# Fitting a minibinder to a YdhG-like protein

This site confronts a binder with mixed chemistry: positive and negative charges lie among aromatic rings and beside a glycine-rich loop. Covering such a surface means displacing water from polar groups while also fitting against nonpolar ones. The target is a YdhG-like domain-containing protein from Geodermatophilaceae, and the binder is an 88-residue minibinder.

Target sequence: MDETWDALLAALPPATADLVRAPDALVRGADPDVVRVVWPHQRTVGYGLDVYDRHLDLGFNRGAALVADGLDGGLLAGTGRSFRKVAVRSADVLADVRLPALLRAARAE

Starting binder sequence: ESLLDILLKILKYIKDDDLRSEVKFIIRQFMSGKVDIEKAKDILLDIEELGKQVKKVFDKEGKDPKKVMDLIEDFKDLLRKEYGIKPN

Folding the sequences together gives this model.
């Protein structure tokens, strides 16, 4: 029973709710062991998905290392010690071949 | 006042997307799993870097960072106290 996932999606504009499903599927497809912990009031998923009204950020907890190793293809942004994110504003980013490669590189780390 | 309460207050004062994403990353560390002393030490380093970036961004925006920096120090103090981490 994934009541918190349903609550997150119900609070979003329909287009954004549709957009959220594909990055979640990509993350879980790349790492079947990942647990989807949702905090709907914070509009965040524990593996690093942050949801806004018109876009979402797909997070990479060790993203700075991926950038330093040249593995992100220019997709990652952020300024912290380790955390980076990819902004997903439309389905075009989800079709970008660099994204599956980035997800594979993140899992290897 | 809890560690999460302080982080949510910090978030109220930050508009910059990268800074906001970093605060949410720190929030997720407390929400996604158990935080032991070693993880708390990592979080302390992350919040210290956040403080540096807040000063840099607020300077660029012409804003006074004092309120946010005070909240960052409150967070660091509480984090050290709750996990028995010695002051720096």
């Amino acid at each position: 029973m994934d009541e918190t996932w349903d609550a997150l999606l119900a609070a979003l504009p329909p287009a954004t709710a549709d957009l959220v499903r594909a990055p979640d599927a990509l993350v879980r497809g790349a790492d079947p062991d990942v647990v989807r912990v949702v905090w709907p009031h914070q509009r965040t998923v524990g593996y690093g998905l942050d949801v806004y009204d018109r876009h979402l950020d797909l997070g990479f907890n060790r993203g700075a290392a991926l950038v330093a190793d040249g593995l992100d293809g220019g997709l990652l942004a952020g300024t912290g010690r380790s955390f980076r994110k990819v902004a997903v504003r439309s389905a075009d980013v989800l079709a970008d071949v660099r994204l599956p490669a980035l997800l594979r590189a993140a899992r290897a780390e | 006042e809890s560690l999460l309460d302080i982080l949510l207050k910090i978030l109220k004062y930050i508009k910059d997307d990268d800074l906001r994403s970093e605060v949410k990353f720190i929030i997720r560390q407390f929400m996604s799993g158990k935080v032991d002393i070693e993880k708390a030490k990592d979080i302390l380093l992350d919040i210290e870097e956040l403080g540096k970036q807040v000063k840099k961004v607020f300077d660029k925006e012409g804003k006074d960072p004092k309120k946010v920096m005070d909240l960052i120090e409150d967070f660091k103090d509480l984090l050290r106290k709750e996990y028995g981490i010695k002051p720096n």

All complexes here are computed models, and the binding outcomes are predictions drawn from them, not measurements.

The binder meets the target mainly through its second and third helices. Every mutation is in the binder, and each mutant is built from and compared with the incumbent, the best design so far.

## Helix 2 and the target's charged strand residues

What does D18H do to target engagement?

Prediction: Probably much weaker engagement. Binder D18, in helix 2, rests against target G78 and T79 and forms a salt bridge with target K85. With histidine, the model cannot place the binder reliably. The likely cause is the loss of a negative partner for the lysine. The starting design remains the incumbent.

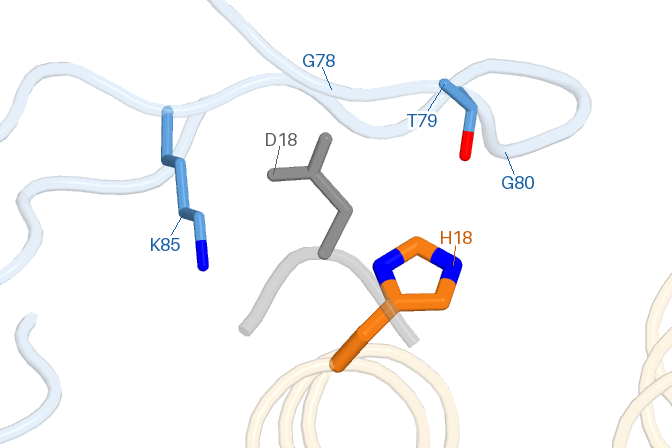
D18H near target G78, T79 and K85, with the old side chain gray, the new one orange and target residues blue. The close-ups each come from a single predicted structure, whose polar contacts are dashed; the text counts only contacts that most of the models share.

Would L8R with R28D be a step backward for this binder?

Prediction: Yes, binding worsens. In helix 2, binder R28 hydrogen-bonds to target T44, lies against G46, G48 and F83, and pairs with D50. Aspartate gives up these contacts and sets a negative charge near D50. In helix 1, binder position 8 loses its slight contact with target Q42, and elsewhere binder M31 parts from target W39. Repulsion is a plausible cause, though the mutations are not tested separately. Neither is kept.

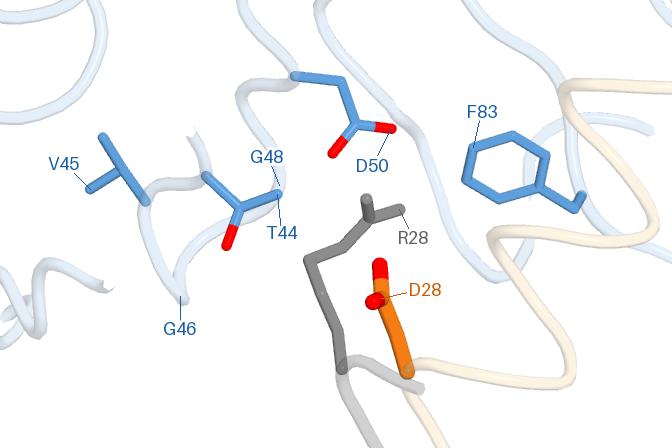
R28D beside target T44, G46, G48, D50 and F83.

## Helix 3 and the loop around target R81

If D46A were the only difference from the incumbent, would binding remain the same?

Prediction: No, it would decrease sharply. Binder D46 forms a salt bridge from helix 3 to target R81. Alanine removes the carboxylate, and no dependable binding arrangement emerges, suggesting that this charge pair anchors the helix. D46 stays.

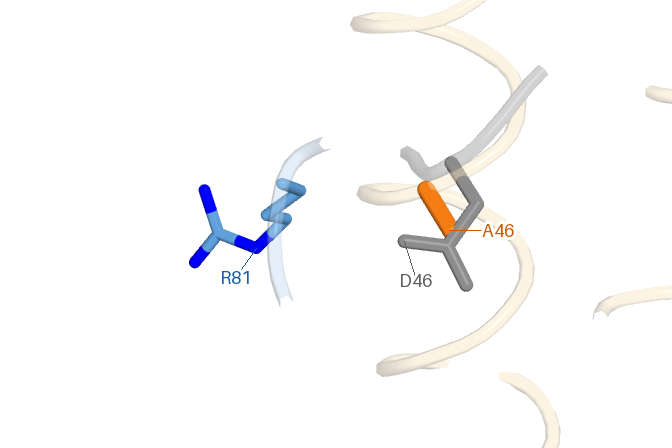
D46A opposite target R81.

What consequence do L45F and E49L together have for engagement?

Prediction: Probably a large loss. In helix 3, binder L45 lies against target R81, and binder E49 against target G80 and R81. The mutant's placement is uncertain. A bulky ring may crowd the loop, or removing an acid may make the arginine's surroundings less favorable. Both mutations are dropped.

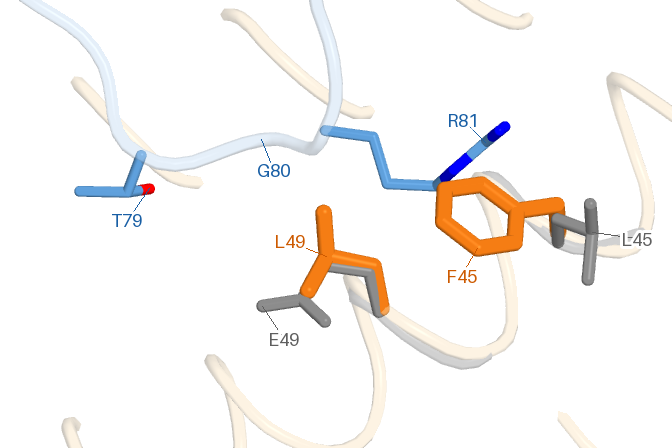
L45F and E49L overlaid on the incumbent's pose, near target T79, G80 and R81.

Would D46H with Q53N set this binder back?

Prediction: Yes, binding worsens greatly. Histidine removes the acid that pairs with target R81, while asparagine shortens the helix 3 side chain that reaches target T79. The model finds no convincing complex. This agrees with D46A, although Q53N may contribute. The incumbent stands.

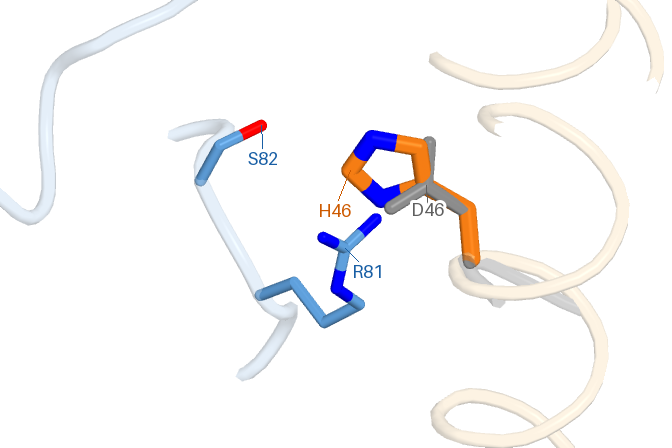
D46H overlaid on the incumbent's pose, beside target R81 and S82.

## Helix 2 opposite target K85

If S21N and E22K were the only differences from the incumbent, would binding hold steady?

Prediction: No, it would fall steeply. Binder S21 nestles against target K85 and hydrogen-bonds to it, while binder E22 only grazes target G80, R81 and F83. The mutant has no reliable placement. Asparagine may fit poorly in serine's space, and lysine brings positive charge toward an already basic patch. Neither is adopted.

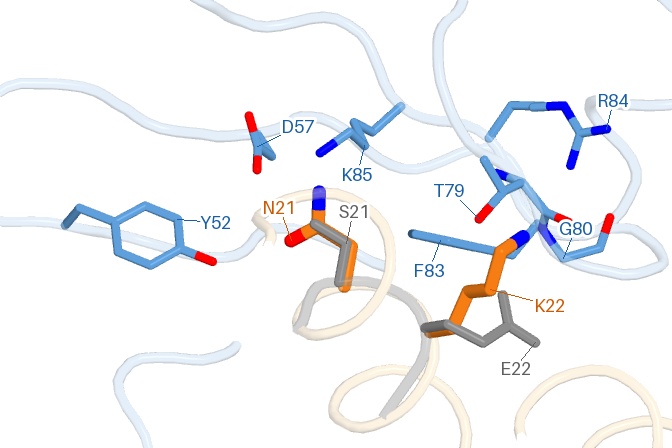
S21N and E22K overlaid on the incumbent's pose, near target D57, G80, F83 and K85.

How does engagement respond to D18Y with S21L?

Prediction: It probably becomes much weaker. These larger side chains remove both the salt bridge and the hydrogen bond to target K85, and the bound arrangement becomes uncertain. Depriving the lysine of its partners is a reasonable explanation, as is crowding. The starting design is still the incumbent.

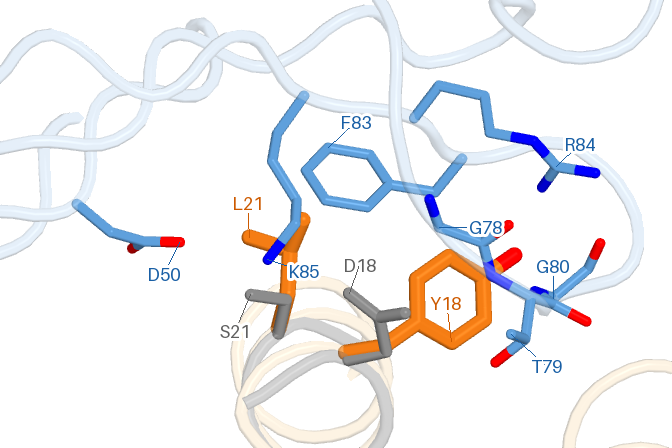
D18Y and S21L overlaid on the incumbent's pose, near target G78, T79, F83 and K85.

## Around target W39, Q42 and G80

Would S32L be a step backward?

Prediction: No, a step forward. Binder S32, in helix 2, scarcely reaches target W39. Leucine extends far enough to sit against target V37, W39 and G46. The gain probably comes from burying nonpolar surface that the small, polar serine leaves uncovered. The S32L mutant becomes the incumbent.

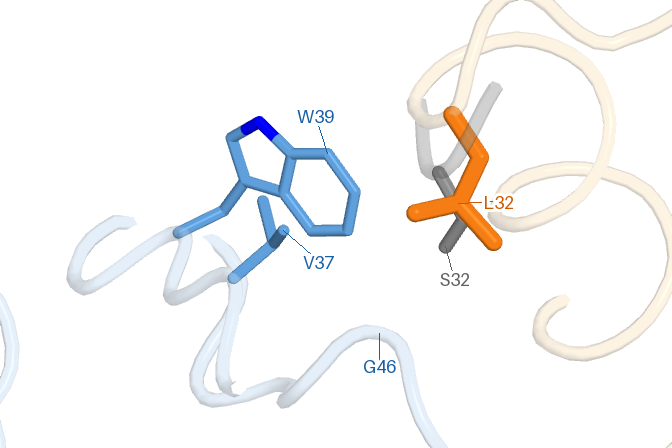
S32L beside target V37, W39 and G46.

With L8S and E22L as the only changes to this incumbent, would binding stay the same?

Prediction: No, it would decrease. Binder S8 hydrogen-bonds to target Q42, which leucine only brushes, and binder L22 lies against target G80 just as glutamate does. Nearby contacts shift: binder R20 and S21 engage target Y52, S21 loses its packing against target K85, and binder K24 moves its hydrogen bond from Y52 to the target's Q42 backbone. Losing the acid, or a leucine that may support the binder's fold, could outweigh the new hydrogen bonds. The pair is discarded.

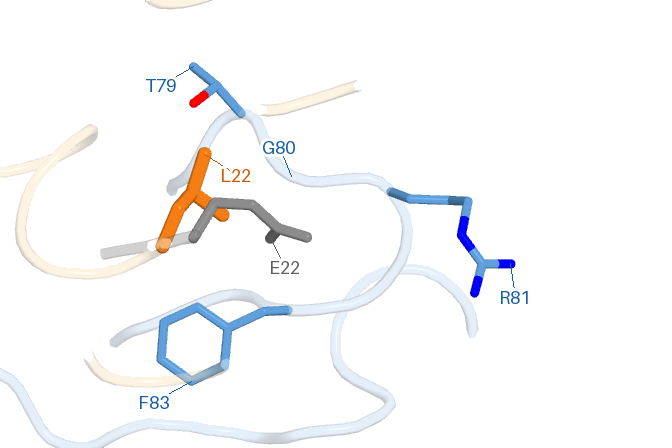
E22L near target T79, G80, R81 and F83.

## The patch around target N61 and F83

What does F25K mean for target engagement?

Prediction: Probably far weaker engagement. Binder F25, midway along helix 2, lays its ring against target N61 and F83. With lysine, the model cannot settle on a complex. A flexible, charged chain presumably replaces a flat ring poorly and is costly to shield from water. F25 is retained.

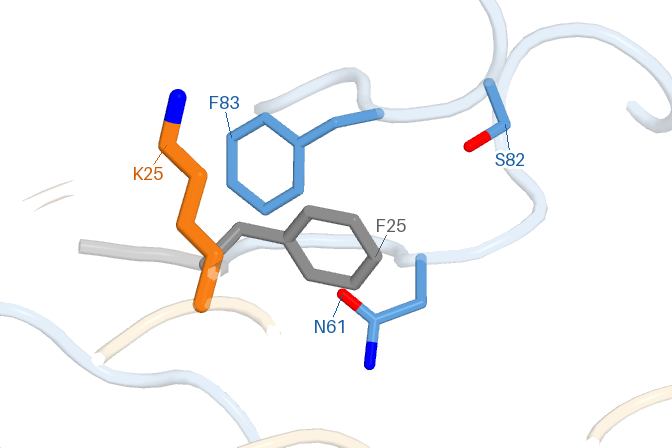
F25K beside target N61, S82 and F83.

Would L19I with F25H be a setback?

Prediction: No, more like standing still. Binder H25 preserves the contacts with target N61 and F83 and adds a hydrogen bond to N61. Earlier in helix 2, position 19 loses its faint contact with target T79. Binder D18 gains contact with T79, and binder D42 gains a salt bridge to target R81. Set beside F25K, this suggests that a flat ring suits position 25. The incumbent is unchanged.

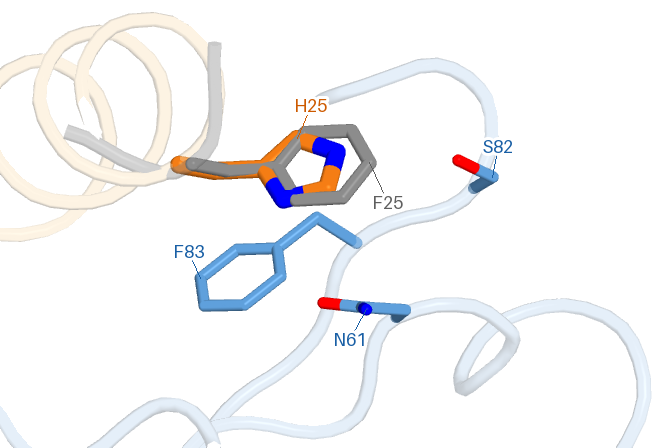
F25H beside target N61, S82 and F83.

## Along the target's glycine-rich loop

If only E22F and L45Q distinguished a mutant from the incumbent, would binding be equal?

Prediction: No, it would be much weaker. Binder E22 rests on target G80, and binder L45 on target R81. The mutant cannot be positioned with confidence. Phenylalanine trades charge for bulk, while glutamine may offer a poorer surface for the arginine's hydrocarbon stem. Either could be responsible, and neither is carried forward.

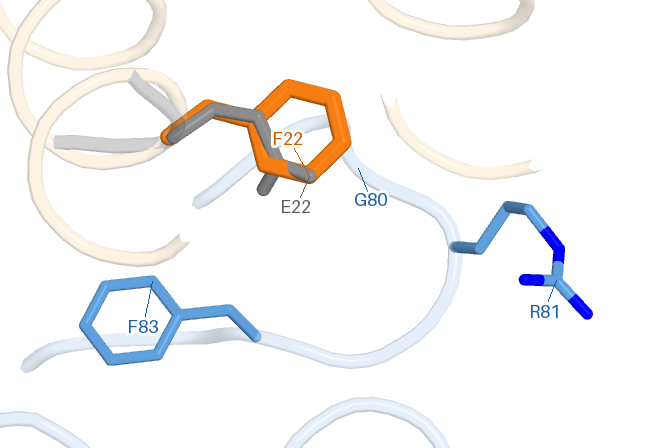
E22F overlaid on the incumbent's pose, near target G80, R81 and F83.

What effect does D18S have on engagement?

Prediction: Probably a severe weakening. In this incumbent, binder D18 touches target G78 and pairs with K85. Serine is small and polar but neutral, and it yields no trustworthy complex. Excess bulk therefore seems insufficient to explain the losses at this position. D18 stays.

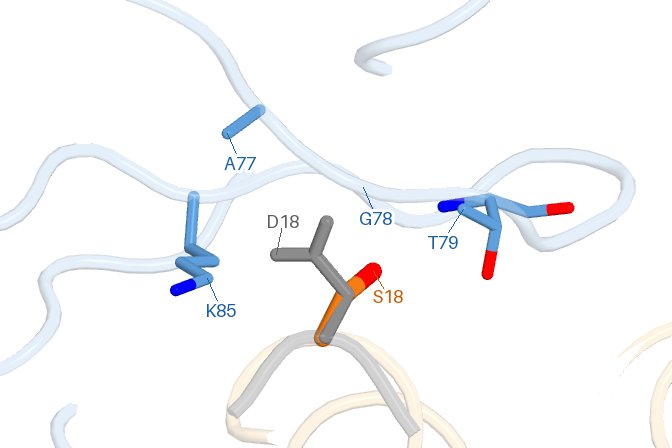
D18S near target A77, G78, T79 and K85.

Would D18L move this binder backward?

Prediction: Yes, binding worsens greatly. Binder L18 keeps the contact with target G78 and adds A77, and binder D42 gains a salt bridge to target R81. The bridge to target K85 is gone, however, and extra packing apparently cannot make up for it. Every replacement tried at position 18 removes that negative charge. The incumbent holds.

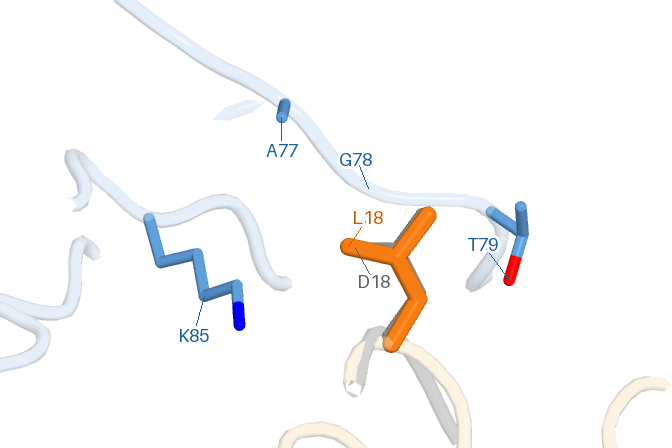
D18L near target A77, G78, T79 and K85.

## Around target D50 and Y52

If R20L and K24R were the only differences from the incumbent, would binding remain the same?

Prediction: No, it would increase. In helix 2, binder K24 lies against target D50 and hydrogen-bonds to Y52. Arginine rests against both, forms a salt bridge with D50, and hydrogen-bonds to the backbone of target Q42 and R43. Binder position 20 only skims Y52 before and after. Elsewhere, binder D42 gains a salt bridge to target R81, and binder S21 loses a hydrogen bond to target D57.

Arginine's broad guanidinium group can serve several acceptors at once, which may explain the gain, but a contribution from R20L cannot be separated out. Both mutations join S32L in the new incumbent.

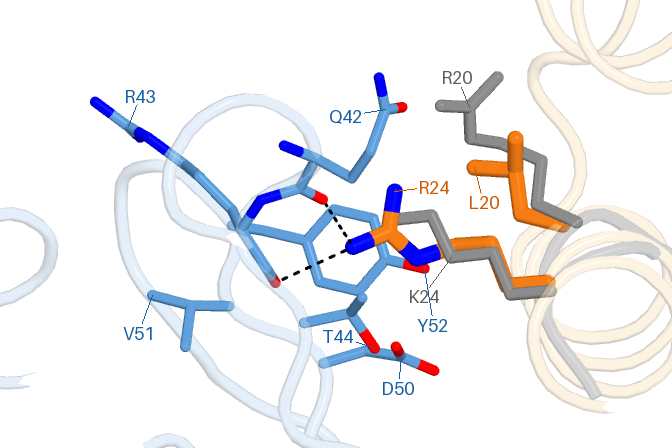
R20L and K24R near target Q42, R43, D50 and Y52.

## The target's R81 and W39 loops

What is the consequence of E22M for engagement?

Prediction: Probably much weaker engagement. Binder E22 makes only glancing contact with target G80, R81 and F83, yet methionine leaves the binder without a reliable placement. These contacts do not explain so large an effect. Longer-range attraction to the basic loop is one possibility, consistent with the losses in every mutant lacking this glutamate. E22 is kept.

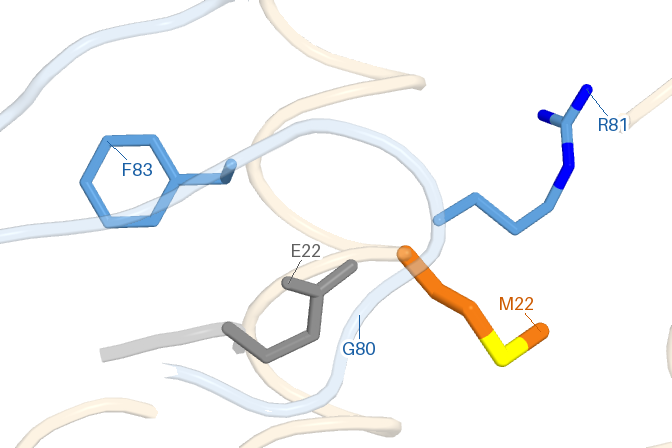
E22M overlaid on the incumbent's pose, near target G80, R81 and F83.

Would M31V with D46Y be a step backward?

Prediction: Yes, a large one. Binder M31 reaches from helix 2 to target W39 and Q42, and binder D46 pairs with target R81. No convincing complex emerges for the mutant. Given D46A, losing the acid may be enough, although the shorter, branched valine could also fit poorly. Neither mutation is kept.

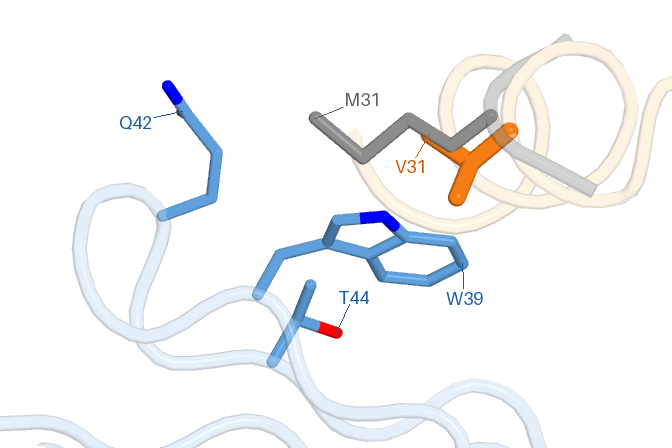
M31V overlaid on the incumbent's pose, near target W39, Q42 and T44.

## The whole interface

The best design carries R20L, K24R and S32L. It is predicted to bind far better than the starting design, and its interface is modeled with confidence.

Final binder sequence: ESLLDILLKILKYIKDDDLLSEVRFIIRQFMLGKVDIEKAKDILLDIEELGKQVKKVFDKEGKDPKKVMDLIEDFKDLLRKEYGIKPN

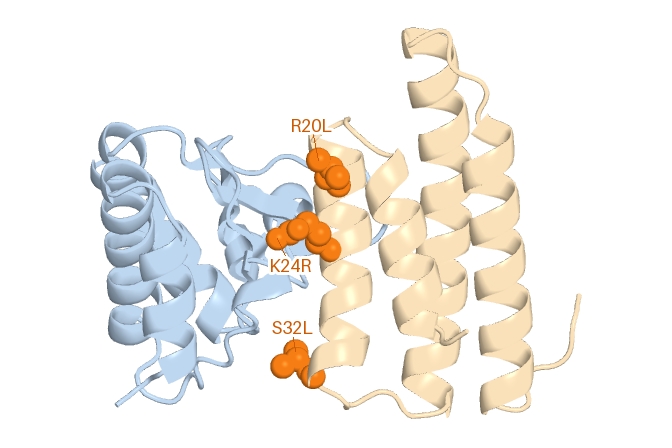
The final complex, with the target pale blue, the binder pale orange and the side chains that differ from the start shown as orange spheres.

The predictions favor acids facing the target's basic residues: binder D18 for target K85, binder D46 for target R81, and binder E22 near the glycine-rich loop. Single mutations support all three. Binder D42 also pairs with target R81, and binder D17 with target R89, though neither is tested. Opposite target D50, the favored design has arginines at binder positions 24 and 28, supplying both charge and hydrogen bonds.

For packing, the predictions favor a flat ring at binder position 25 against target N61 and F83, and a nonpolar side chain such as leucine at position 32 against target W39. Binder S21, M31, L45, E49 and Q53 complete the contact surface and are sensible to preserve, although, as with positions 24 and 28, the evidence comes only from paired mutations.

The predictions disfavor neutralizing the acids at binder positions 18, 22 and 46, placing an acid beside target D50, and replacing the ring at position 25 with lysine. They favor adding nonpolar contact where the existing charge pairs can stay intact.